# Designing a minibinder against a Chloroflexota tryptophan-rich sensory protein

The site on this tryptophan-rich sensory protein from Chloroflexota is a long, largely hydrophobic surface of helices, interrupted by hydroxyl groups and a few charges. A binder has to cover the greasy stretches without leaving polar groups buried and unpaired. Ours is a 68-residue minibinder that lays its second helix along the site. All the complexes here are computer models, and every binding outcome is a prediction drawn from them.

Target sequence: MKWSSRVSYFLAGACFTNAVPHLIIAATGRRNLTPFGRDSSPGVNLLWSGINFASGYLLVRFADRHTGEDKANGKTWLVPYETGRFCWSLFGVLYAWFTSRSVGSEAKRSLP

Starting binder: PSFKELLEQALKDAIEKAGKDIAEFAEKVADAIKGEVPKDEVDDAYLKVARTVTLIYLLQQTLIAITN

Predicted starting complex, target first:
């Protein structure tokens, strides 16, 4: 498999993983960080989610064009793709843990 | 139980599964170093870890989004 295909599957994995939380934020009417602002509106989060989905799709199509029969070997393309999902997810878990620990402690003290 | 409580339990279960998947991965790596296990089995164990961490992330993001 070409190195460009590996990078493309990796980035697609990260994009698809990032798209879902921003979609959830938009659907729940909340605000969150995007490249367009620290406290972006639900509509801006929906836009960013859409950009991530589209980017992920295009990256997969690019990588598929250069992978050919190697895609029938599920691990050849799946490893870089799931690694992209893993890396983004690990970053997200750590960010939420540090943020949640600060916010969670304050929220717990202000409840009951 | 509430939807939030179901997600919190699923997150706890996913964290426990991640511990098991990481342990399995570590064993497969050790066995592969000794030449007892092919790379394919190491890759399978790795993919389990990756998928479980992704699940943990998505459960966390959902819980953050719905927490009042």

At the outset, the binder's D40 and D44 form salt bridges with target K75, and its Y46 and T54 hydrogen-bond to target T83 and S89. The middle of the helix covers target F86, and the far end reaches target R30. Each design is made from, and compared with, the best one so far, which I call the parent.

1. With the starting binder as the baseline, V53Y and Y57N together raise predicted affinity. Both sit midway along the second helix. V53 lay against target F86 and S89, whereas Y53 concentrates on F86, plausibly a good aromatic pairing. Y57 spread across target T17, P21, W88, S89, G92 and V93. The smaller N57 keeps only S89 and V93, but hydrogen-bonds to the serine. Elsewhere, binder R51 and T54 settle against target E82 and R85, while D40 lets go of target K75. This comparison cannot divide the credit, and both replacements are carried forward.

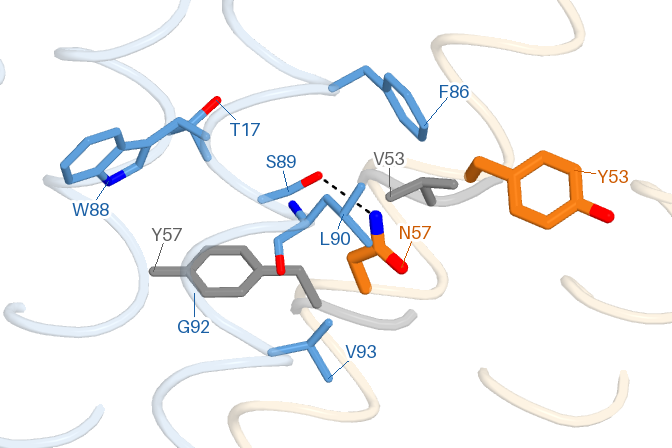
V53Y and Y57N near target F86, W88, S89 and V93, with old side chains in gray, new ones in orange and target residues in blue. In every panel, a dashed line is a polar contact in that particular model; a bond that most other predictions lack is treated as absent in the text.

2. Carrying Y46I and I64A, the binder is expected to attach far less firmly. These positions lie toward opposite ends of the second helix. In the parent, Y46 hydrogen-bonds to target T83 and I64 rests on target A96 and W97. Isoleucine cannot make that bond, and alanine offers much less hydrophobic surface. The variant has no reliable modelled placement, and either loss could be responsible. The parent stays.

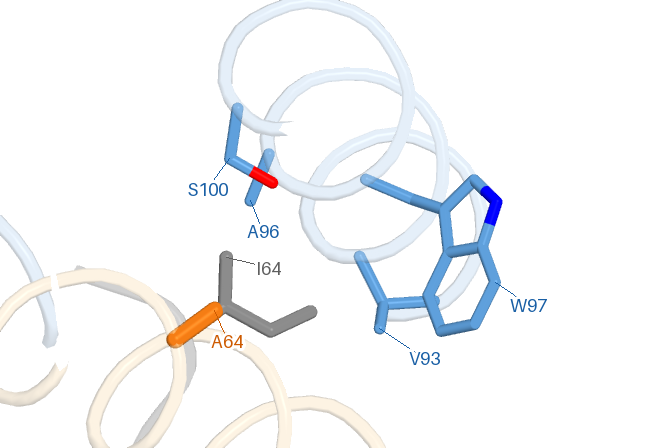
I64A near target V93, A96, W97 and S100, with the variant laid onto the parent's pose.

3. Once A65L is in the sequence, predicted affinity is higher. Near the end of the second helix, A65 only grazed target I25 and R30. Leucine reaches I25 properly, and its backbone hydrogen-bonds to R30. The likely gain is a branched hydrocarbon covering a surface that alanine was too short to use. This becomes the parent.

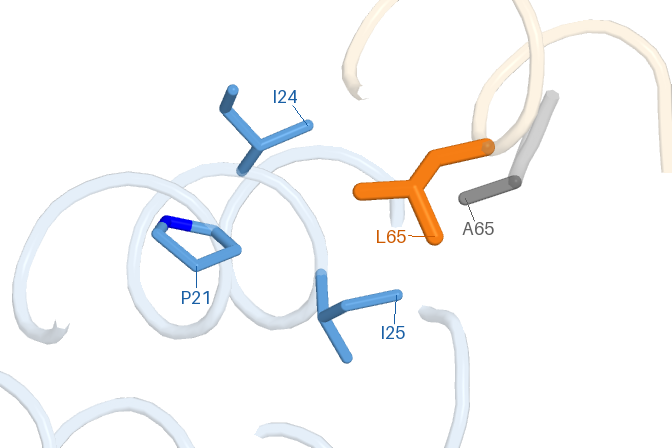
A65L beside target P21, I24 and I25.

4. The modelled interaction between the target and the L65W, N68Y variant suffers badly. Tryptophan keeps target I25 and adds P21, N32 and A96, but the backbone bond to R30 is gone. At the binder's C terminus, tyrosine lies against target S100, which asparagine only brushed. Two large rings may crowd this end of the interface despite touching more of it, though neither can be blamed alone. Both are discarded.

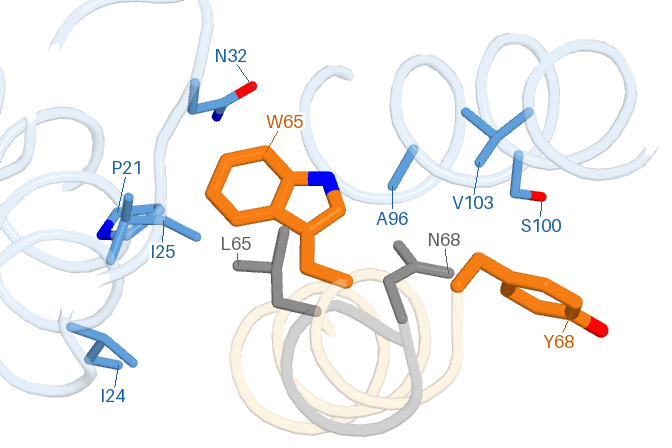
L65W and N68Y among target P21, I25, N32, A96 and S100.

5. The binder bearing Y53V and L65A is predicted to engage the target far less tightly than the parent does. These reversions remove the ring on target F86 and the leucine on target I25, and the model finds no dependable arrangement. The variant differs from design 1 only at position 53, which argues that the tyrosine matters when residue 57 is asparagine. Valine may have sufficed at the start because Y57 supplied bulk nearby. We keep the parent.

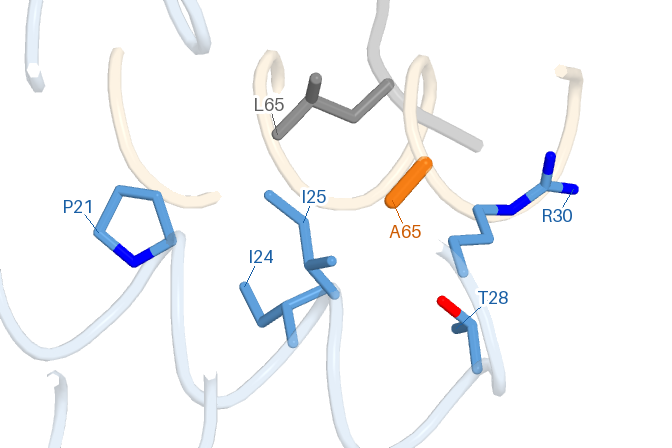
L65A near target I24, I25, T28 and R30.

6. Against the parent, K34D keeps predicted affinity about at baseline. This position in the first helix has no persistent contact with the target as either lysine or aspartate, so reversing its charge presumably goes unfelt. The replacement is not retained.

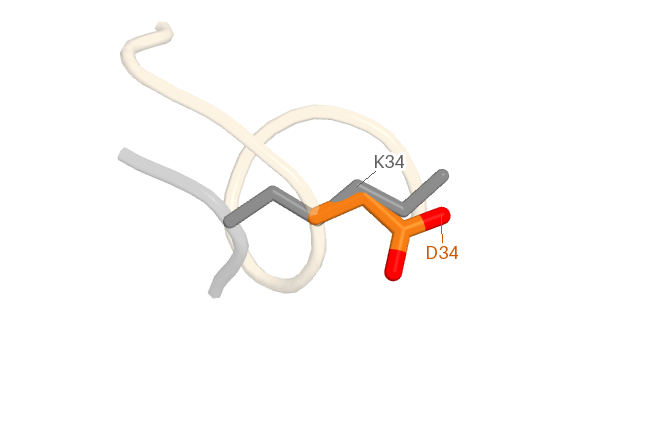
K34D, with no target residue close enough to be drawn.

7. Carrying Y53D, the binder is expected to hold the target far less firmly. The ring that covered target F86 gives way to a short carboxylate, and no convincing complex emerges. Aspartate is costly to strip of water and gets little back from a phenyl ring, which probably explains the result. Y53 stays.

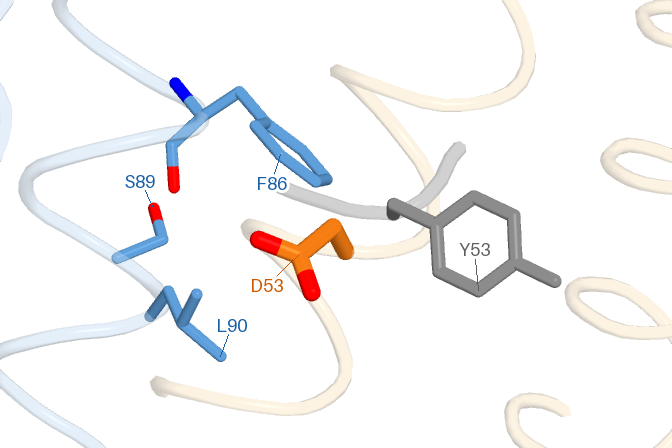
Y53D beside target F86, S89 and L90.

8. With I64N in the sequence, computed affinity is lower. Isoleucine sat against target A96 and W97, while asparagine makes no lasting contact, as one might expect of a polar amide offered a nonpolar patch. Nearby, binder Q61 trades its contact with target P21 for a hydrogen bond to the backbone of target S89, and binder I66 loses its backbone bond to target R30. The parent is unchanged.

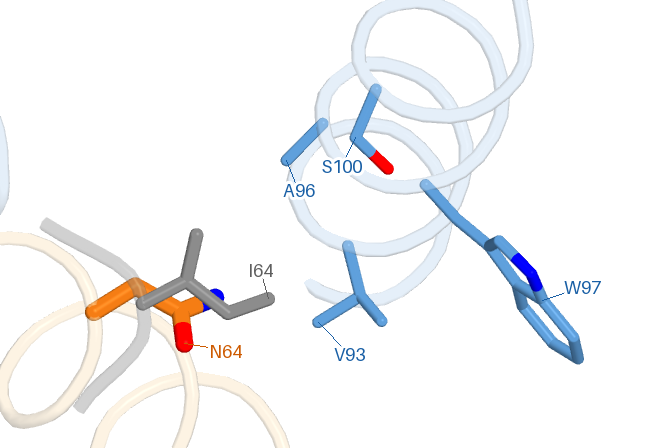
I64N near target V93, A96, W97 and S100.

9. The predicted interaction suffers greatly in the R51S, L58R variant. Both positions face the target from the second helix. R51 formed a salt bridge with target E82, which serine hardly reaches. R58 still touches target V20, as leucine did, but brings a positive charge close to target R85. An attraction is lost and a likely repulsion added, in shares we cannot separate. Neither replacement is kept.

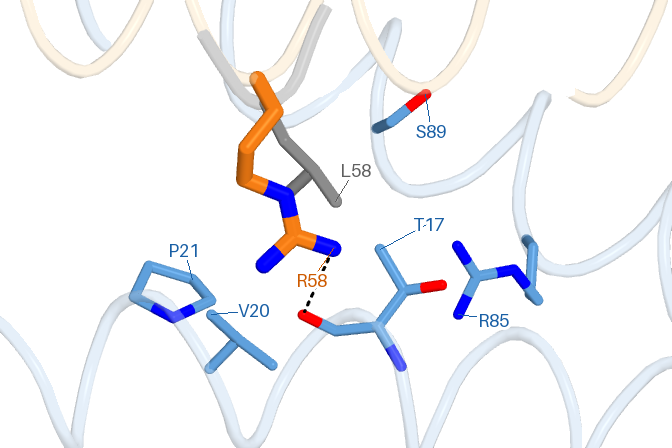
L58R near target T17, V20, P21 and R85.

10. The binder bearing T62I is predicted to engage the target more tightly than the parent does. Late in the second helix, both side chains lie against target I24, but isoleucine presents hydrocarbon in place of a hydroxyl, probably a better match. Binder F3, from the first helix, now joins in on I24, and binder L58 gains target T17. This is the new parent.

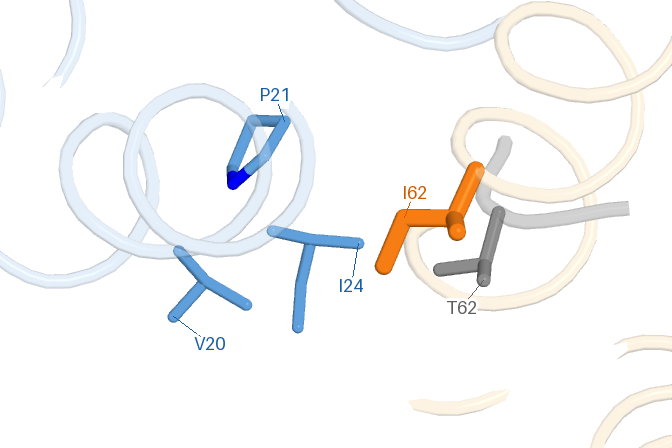
T62I beside target V20, P21 and I24.

11. Relative to that parent, I64Y lowers predicted affinity. Tyrosine keeps target A96 but exchanges W97 for S100. Further back along the helix, binder N57 loses target L90 and binder L58 loses target V20, so the ring may disturb how the helix sits. Taken with I64N, this suggests a preference for a medium-sized aliphatic side chain. I64 is retained.

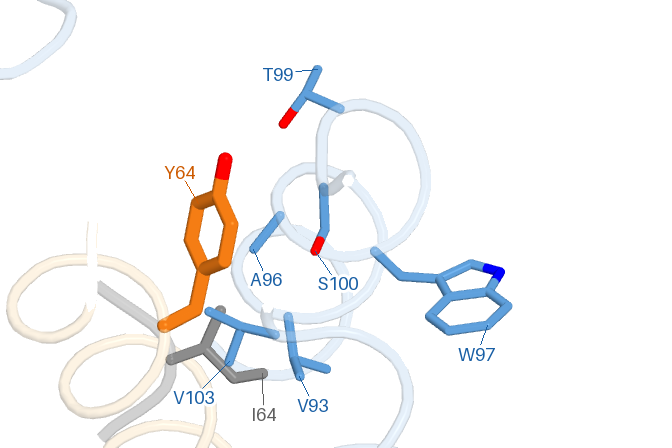
I64Y near target A96, W97, T99 and S100.

12. Carrying T54A, the binder is expected to attach much less firmly. In the middle of the interface, T54 leans on target R85 and hydrogen-bonds to the backbone of target F86. Alanine still touches R85 but has no hydroxyl for that bond, the likeliest cause of the drop. New contacts from binder A50 to target E82 and binder L58 to target P21 do not compensate, and the threonine stays.

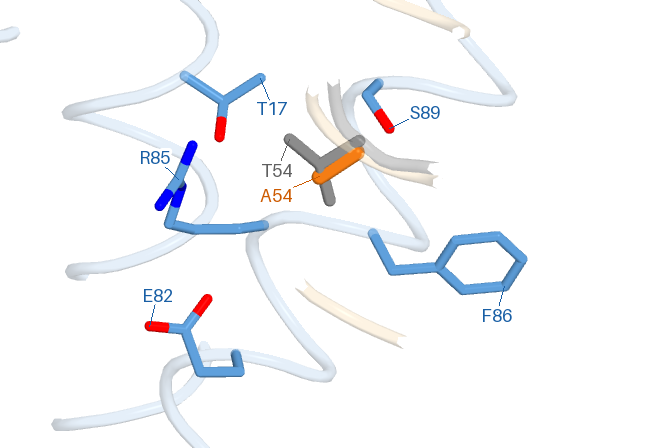
T54A among target E82, R85, F86 and S89.

13. Once G35S is in the sequence, predicted affinity is essentially unchanged. The position lies in the loop between the binder's helices, where neither glycine nor serine holds any contact with the target. The parent keeps its glycine.

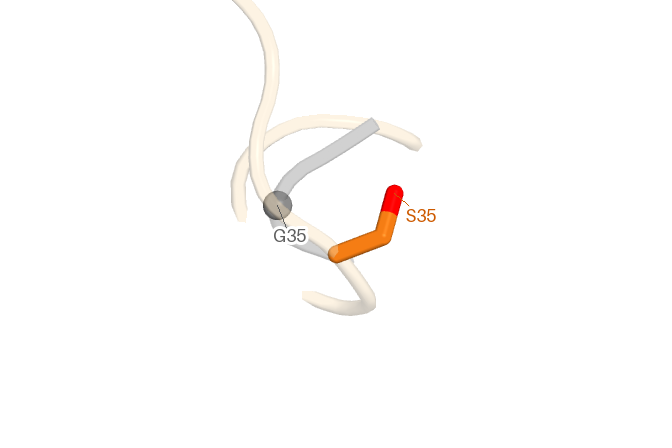
G35S, with no target residue near enough to be drawn.

14. The computed interaction between the target and the Y53M, T54L variant suffers severely. Methionine replaces the ring on target F86 with a flexible chain, and leucine removes the hydroxyl that bonded to that residue's backbone. The model cannot place this binder with confidence. Both positions have already proved sensitive, so either replacement might be enough, and both are dropped.

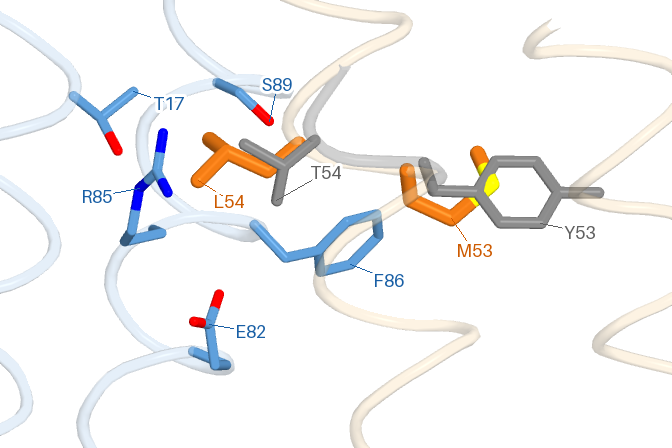
Y53M and T54L near target R85, F86 and S89, with the variant laid onto the parent's pose.

15. The binder bearing L47Y is predicted to engage the target far less tightly than the parent does. Early in the second helix, L47 nestles among target L78, V79 and E82. With tyrosine there is no trustworthy complex to inspect, but a long, rigid ring may simply not fit where leucine does. The parent stands.

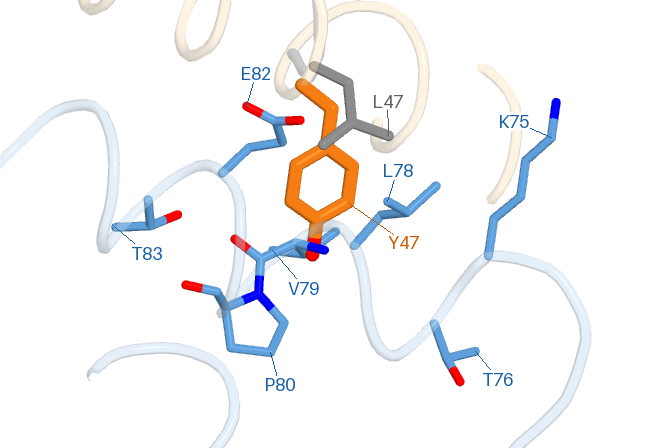
L47Y near target L78, V79, E82 and T83, with the variant laid onto the parent's pose.

16. With the parent as the baseline, L47W sharply lowers predicted affinity. Again the leucine's contacts with target L78, V79 and E82 give way to no well-defined pose. Tryptophan is amply hydrophobic, so the two aromatic replacements together point to size and shape as the limit. L47 remains.

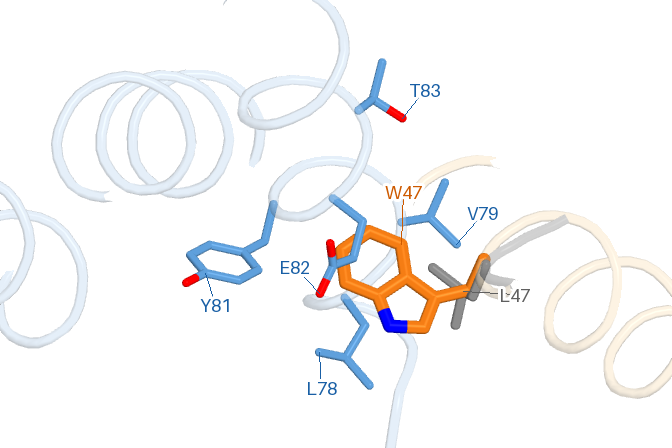
L47W near target L78, V79, Y81 and E82, with the variant laid onto the parent's pose.

The best binder overall is design 10, which carries V53Y, Y57N, T62I and A65L. Its predicted binding is far better than that of the start, and its interface is modelled with confidence.

Final binder: PSFKELLEQALKDAIEKAGKDIAEFAEKVADAIKGEVPKDEVDDAYLKVARTYTLINLLQQILILITN

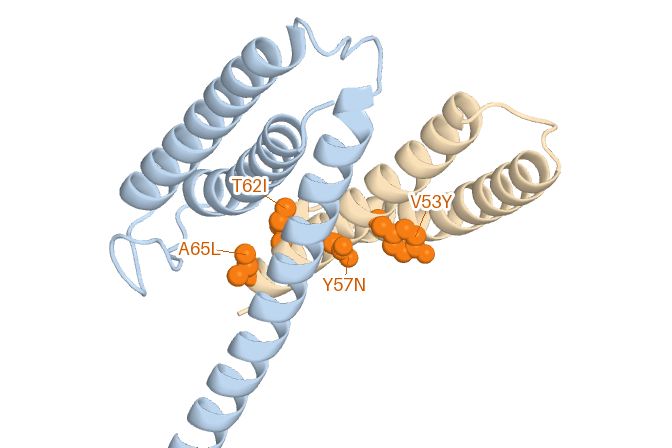
The whole final complex, with the target in pale blue, the binder in pale orange and the side chains that differ from the start as orange spheres.

For this target, the predictions favor a helix with well-fitted aliphatic side chains toward both ends: L47 against target L78 and V79, I62 against I24, I64 against A96 and W97, and L65 against I25. In the middle they favor a tyrosine at 53 over target F86, accompanied by N57 bonding to target S89, and a threonine at 54 to bond to the target backbone. The best model also keeps L58 on target T17 and V20, and pairs binder D44, Y46 and R51 with target K75, T83 and E82, although none of these four was tested alone.

The predictions disfavor aromatic rings at 47 or 64, a carboxylate at 53, an amide at 64 and loss of the hydroxyl at 54. On the weaker evidence of paired replacements, also avoid large rings at 65 and 68, and a positive charge at 58 beside target R85.